Mutations in a minibinder against thioredoxin

The target is thioredoxin from Bacteroidota.

Target sequence: MLKNLSKSDFESTLHENDVVLVDFYADWCGPCKALHPSLEKLATDFDGKAVISKVNVDHEPELSADYEIRSIPALLYFKNGKLAGKQVGLQSKAAIANSLDELISQN

Starting binder sequence: DAVAYLLKNKGERQRGLLRLMFKVNDPANGDVPDEAALEKLLAILEKYRAKIDAAEREPRLRDHVDFYRLIAEFAEEDKARLARIKAERAQ

The two are predicted to dock like this:
């Protein structure tokens, strides 16, 4: 089950976990909805290894602007609290898994 | 007054600007900004510019002023990028 983040818990989530993936989305965004089943499966597959979370841009427009989200869906990867990667548009489950595996293998 | 105007419908205005920026930067267009959407975004930003400037020191609108200025900065970057693309295509 994917964690919803807000401005209030965003930073603590990034710093408390080694690898975090954040999906910036909106309820009206078709490609975002198409991506969600893949992210739910990945959350299960990576339980204990990576945290997979989401941000609703309509609820958090300021957080979204702060992280330069200029299009959605946007997947932001964080390693040890630092932005480590960004993917924009629909991505396959395999592509996301490979990106997560690479970050997990880093110290 | 500018403060009262900006406080009313703040969330809806923010969402509208953000969605328009997303249209400018639609991944289906690759790295090329949508020119019509960008013109609309710049016009709306200009429409609100004086009110945002007048509200610059209002604590109740600090986040809104910051948001507006970030979106305006992004739009100017997109405008510059579009101009470079057009110049390259004209060569």

All structures and changes in binding described here are computational predictions, not experimental observations.

Variant 1. D63->G, in binder helix 4, is computed to be strongly favorable. The aspartate lies against target E62, bringing two negative charges together, whereas glycine only grazes that residue. Relief of repulsion is a plausible explanation in this setting, where the aspartate has no salt bridge to offset it. This variant becomes the parent sequence.

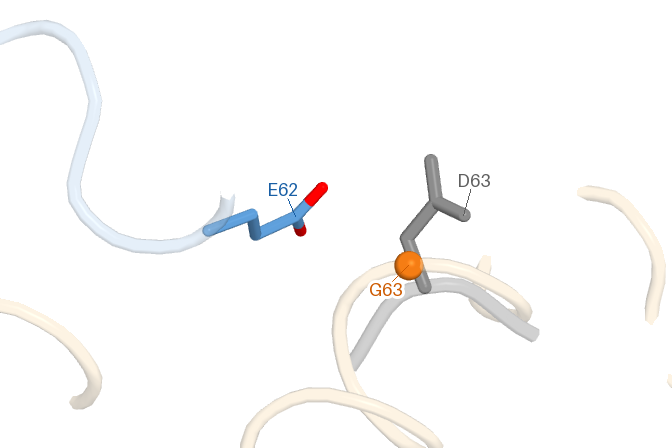
D63->G beside target E62, with the old side chain in gray, the new residue in orange and the target in blue. Each close-up shows one of several predicted models, with close polar atoms joined by dashes; some don't hold up in repeat predictions, and the text doesn't count them.

Variant 2. N25->Y in helix 2 and H64->K in helix 4 together rank far lower than the parent sequence. Binder N25 originally rests on target R70, and H64 forms a backbone hydrogen bond with target E62. The variant has no reliable predicted pose. Tyrosine may be too bulky here, but the two effects cannot be separated, and neither mutation is kept.

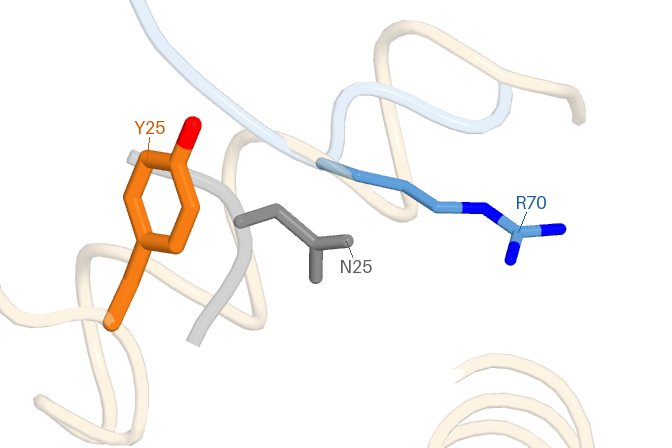
N25->Y near target R70, with the variant superimposed on the parent's pose.

Variant 3. For L70->M in helix 4, the predicted effect is strongly negative. Leucine covers target A65, and with methionine the binder's placement becomes uncertain. Both side chains are hydrophobic, so shape probably matters: branched leucine may fit against the small alanine better than a flexible chain does. Leucine stays.

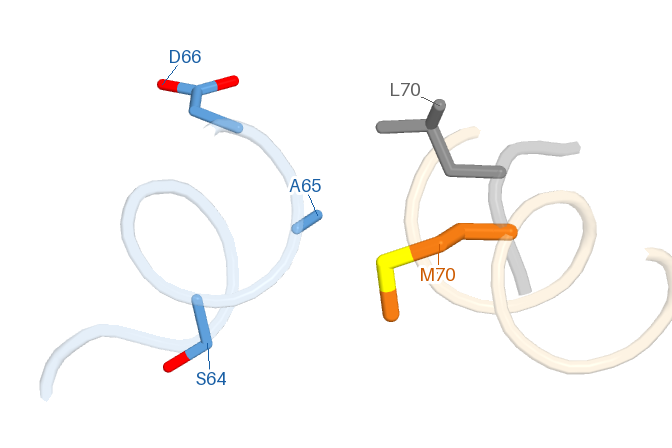
L70->M with target S64, A65 and D66.

Variant 4. F74->M, also in helix 4, is computed to be highly unfavorable. The phenylalanine lies against target E68 and R70, while the methionine variant yields no dependable complex. A flat ring likely covers the carbon-rich stems of these charged residues in a way methionine cannot. The parent sequence is unchanged.

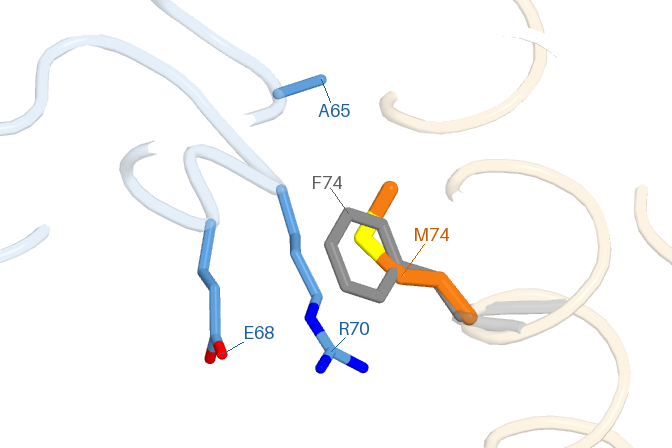
F74->M near target A65, E68 and R70, with the variant overlaid on the parent's pose.

Variant 5. E77->R in helix 4 ranks lower and is dropped. Glutamate forms a salt bridge with target R70. Arginine pairs with target E68 instead, but also puts a positive charge beside R70. The new pairing apparently fails to make up for turning the old attraction into a repulsion.

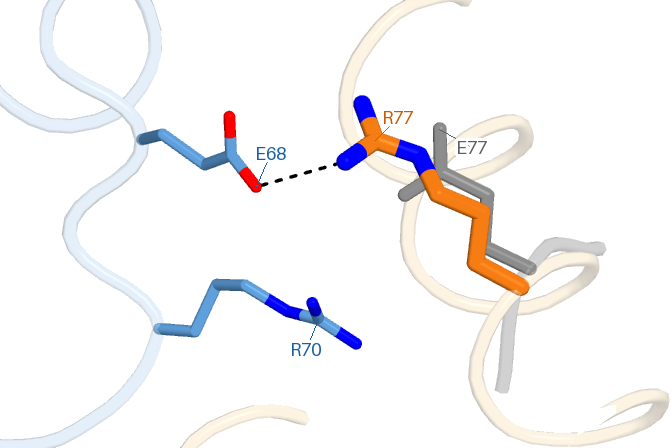
E77->R with target E68 and R70.

Variant 6. The predicted effect of D66->R in helix 4 is positive. The binder's aspartate has no consistent partner on the target, whereas arginine forms a salt bridge with target D66, which happens to share its number. Longer reach and a complementary charge probably explain the gain. R66 joins the parent sequence.

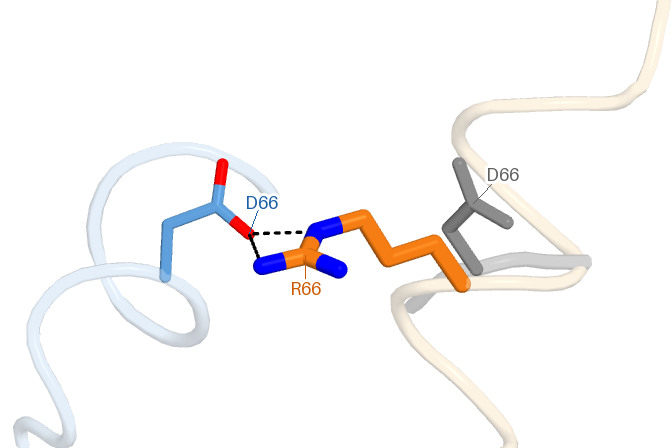
Binder D66->R and the target's own D66.

Variant 7. M21->L in helix 2, combined with the reversion G63->D in helix 4, ranks higher. Leucine rests on target R70, as methionine does. The restored aspartate is again near target E62, but now also forms a salt bridge with target K7, while binder H64 loses its backbone hydrogen bond to E62. The bridge may offset the repulsion suspected in variant 1, or leucine may fit better; neither mutation can be credited alone. Both are carried forward.

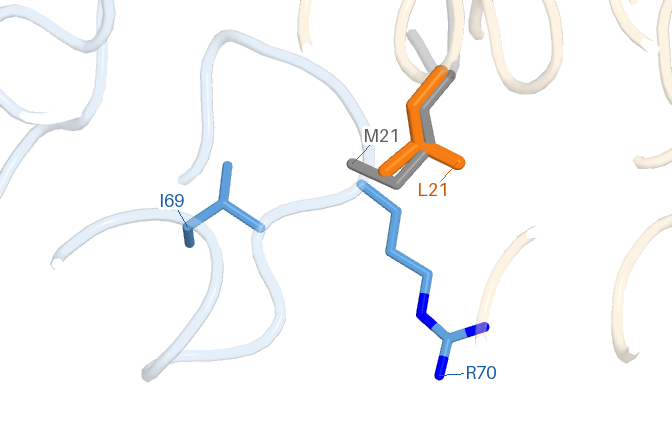
M21->L with target I69 and R70.

Variant 8. R19->D in helix 2 and L70->Y in helix 4 are jointly computed to be very unfavorable. In the parent sequence, R19 leans on target W28 and pairs with target D58, while L70 covers target A65. The variant cannot be placed with confidence. Aspartate could repel D58 and tyrosine could crowd A65, but their shares of the loss are unknown. Both are discarded.

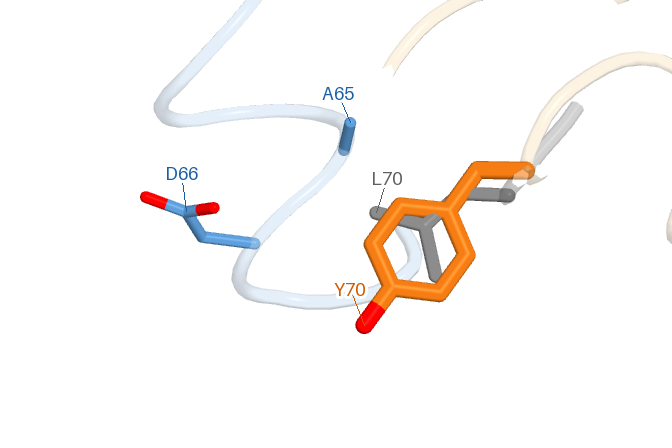
L70->Y with target A65 and D66.

Variant 9. R19->W ranks lower than the parent sequence. Tryptophan preserves the contact with target W28 but gives up the salt bridge to target D58, and a bridge between binder K10 and target E62 also disappears. Arginine, which is retained, seems to suit this site because it supplies both a packing surface and a positive charge.

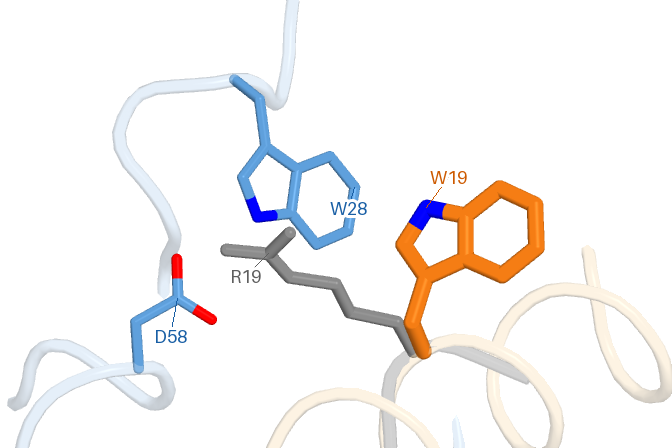
R19->W with target W28 and D58.

Variant 10. Pairing L18->N in helix 2 with F74->T in helix 4 has a large negative predicted effect. Leucine contacts target P61 and phenylalanine contacts target E68 and R70; with the polar replacements, no trustworthy pose emerges. Loss of nonpolar surface from both helices is a likely cause, though this variant isolates neither change. Neither is kept.

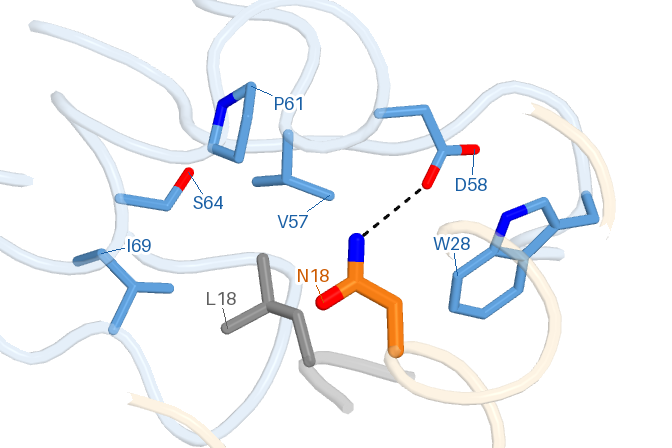
L18->N among target W28, V57, D58, P61, S64 and I69.

Variant 11. L18->D alone ranks far lower. In place of leucine's contact with target P61, the prediction offers no well-defined binding arrangement. Pressing a carboxylate against proline's nonpolar ring would strip away water without supplying a charged partner, which may explain the loss. L18 remains.

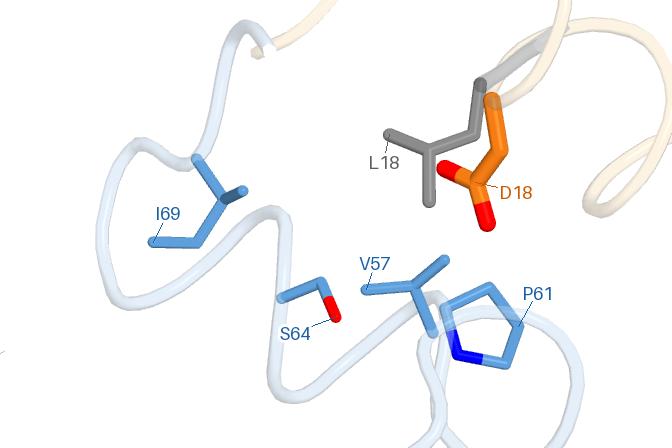
L18->D near target V57, P61, S64 and I69, with the variant superimposed on the parent's pose.

Variant 12. P27->L, in the loop after helix 2, is computed to be strongly unfavorable. Proline sits against target S71, whereas leucine makes no lasting contact with the target. Because proline restricts the backbone, it may also hold the loop in a suitable shape. The parent sequence keeps it.

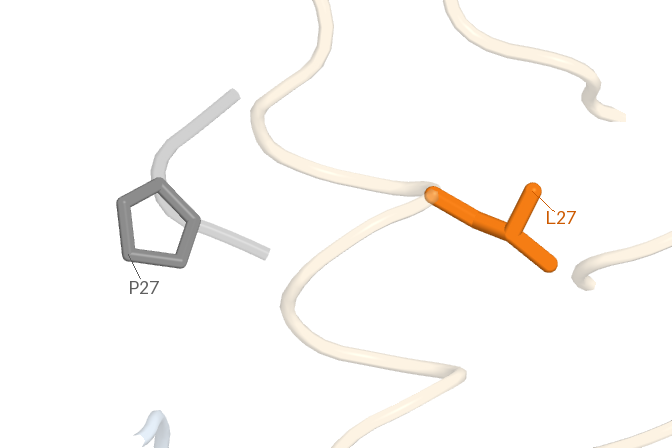
P27->L, with the parent binder overlaid on the variant's pose and no target residue near enough to draw.

Variant 13. With N25->Q in helix 2, the predicted effect is strongly negative. Both amides lie against target R70, so the contacts do not explain the result. Glutamine is only one methylene longer, which suggests a tight size requirement, consistent with the tyrosine in variant 2. Asparagine stays.

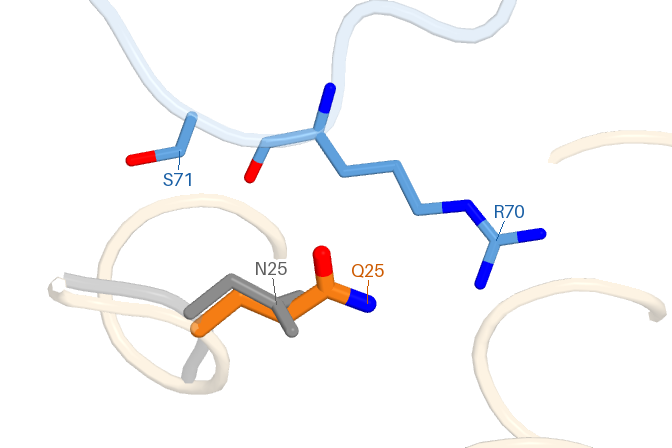
N25->Q with target R70 and S71.

Variant 14. K10->E in helix 2 ranks lower. Lysine forms a salt bridge with target E62, and glutamate instead places a negative charge near that acid. Exchanging attraction for repulsion probably accounts for the decline, and the mutation is set aside.

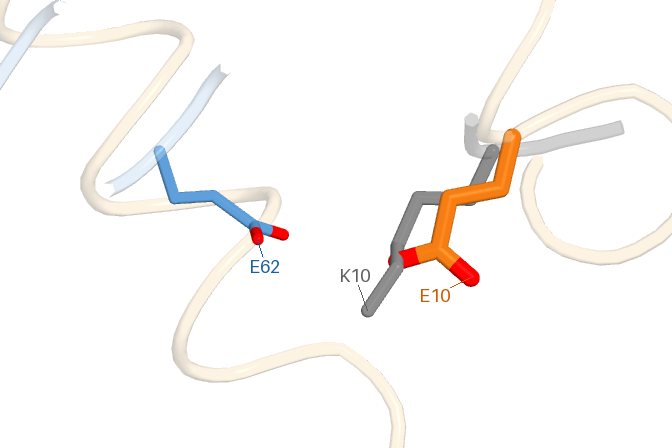
K10->E beside target E62.

Variant 15. Q14->L and R15->F, neighbors in helix 2, are together computed to be highly unfavorable. Glutamine touches target P61 and E62 and hydrogen-bonds to the latter, while arginine lies against target D58. The variant's pose is too uncertain to assign contacts. Hydrophobic side chains are presumably poor partners for these acids, although either mutation could dominate. Neither is adopted.

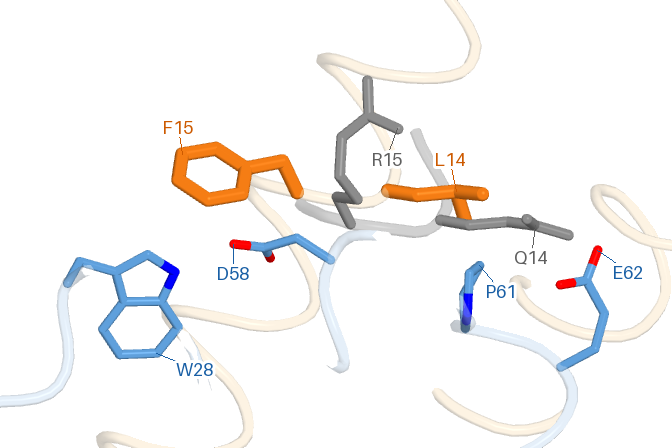
Q14->L and R15->F with target W28, D58, P61 and E62.

Variant 16. R15->E on its own has a large negative predicted effect. Arginine's packing against target D58 gives way to two nearby negative charges. Elsewhere, binder K10 loses its salt bridge to target E62, and binder D63 comes into contact with that same glutamate. Repulsion may therefore be shifting the wider interface. R15 is retained.

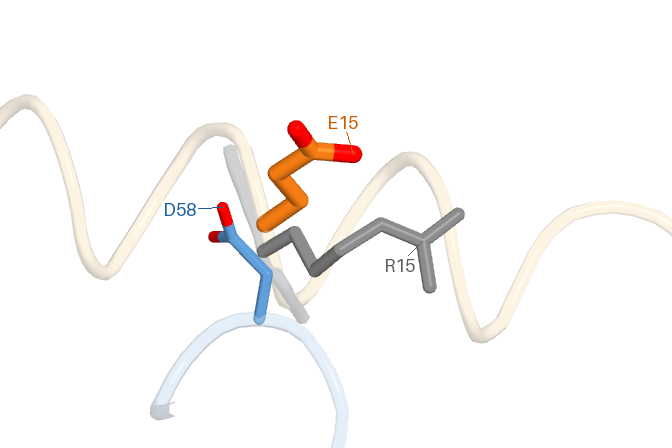
R15->E beside target D58.

Variant 17. Q14->F with F22->L, both in helix 2, ranks lower. F14 still touches target P61 and E62 but lacks the hydrogen bond. L22 keeps phenylalanine's contacts with target W28, R70, S71 and I72, yet no longer reaches V57 or I69. Binder N25 gains a backbone hydrogen bond to target S71, and binder D63 loses its bridge to target K7. The missing polar contacts, the reduced hydrophobic packing or both could be responsible. Neither mutation is kept.

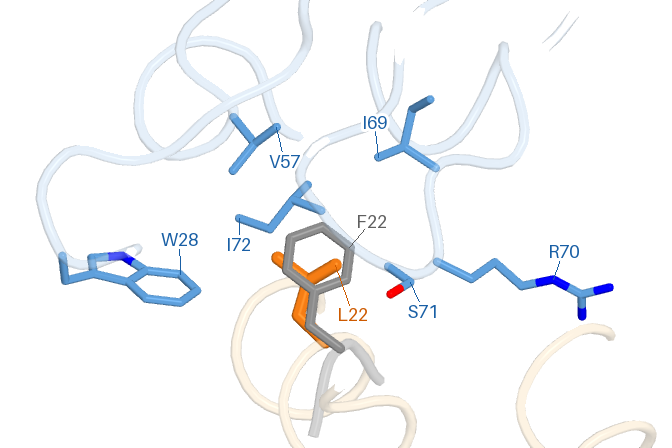
F22->L among target W28, V57, I69, R70, S71 and I72.

The best design overall is variant 7, which ranks far higher than the start and has a confidently predicted interface. It differs from the start by M21->L and D66->R, with position 63 back to aspartate.

Final binder sequence: DAVAYLLKNKGERQRGLLRLLFKVNDPANGDVPDEAALEKLLAILEKYRAKIDAAEREPRLRDHVRFYRLIAEFAEEDKARLARIKAERAQ

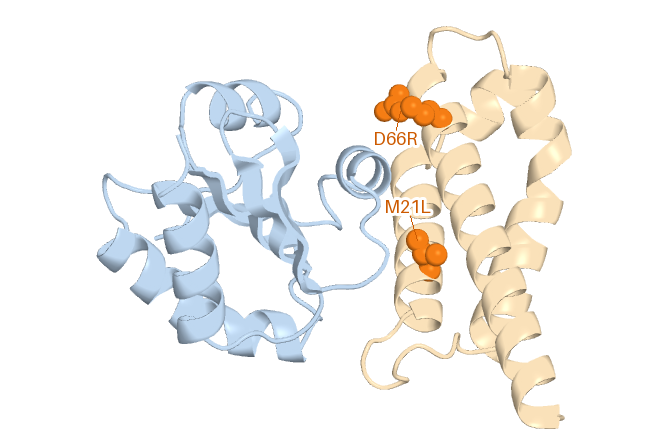
The final complex, with the target in pale blue, the binder in pale orange and the changed side chains, L21 and R66, as orange spheres.

Against this target, the predictions favor close packing from binder helices 2 and 4. On helix 2, that means an aromatic F22 spanning target W28, V57 and I69 through I72, a nonpolar L18 on target P61, and L21 and a short N25 amide against target R70. On helix 4, it means a branched L70 on target A65 and an aromatic F74 across target E68 and R70. Binder F67 also covers target P61, E62 and A65, though no variant tests it. In the binder's loop, proline is preferred at position 27.

Around this core, the predictions favor complementary polar groups: binder K10 and Q14 toward target E62, binder R15 and R19 toward target D58, binder R66 toward target D66, and binder E77 toward target R70. An aspartate at binder position 63 appears acceptable when it can pair with target K7. They disfavor uncompensated acids near target D58 or E62, a positive charge at binder position 77, polar replacements in the hydrophobic core, and even seemingly mild changes of shape at binder positions 25, 70 and 74.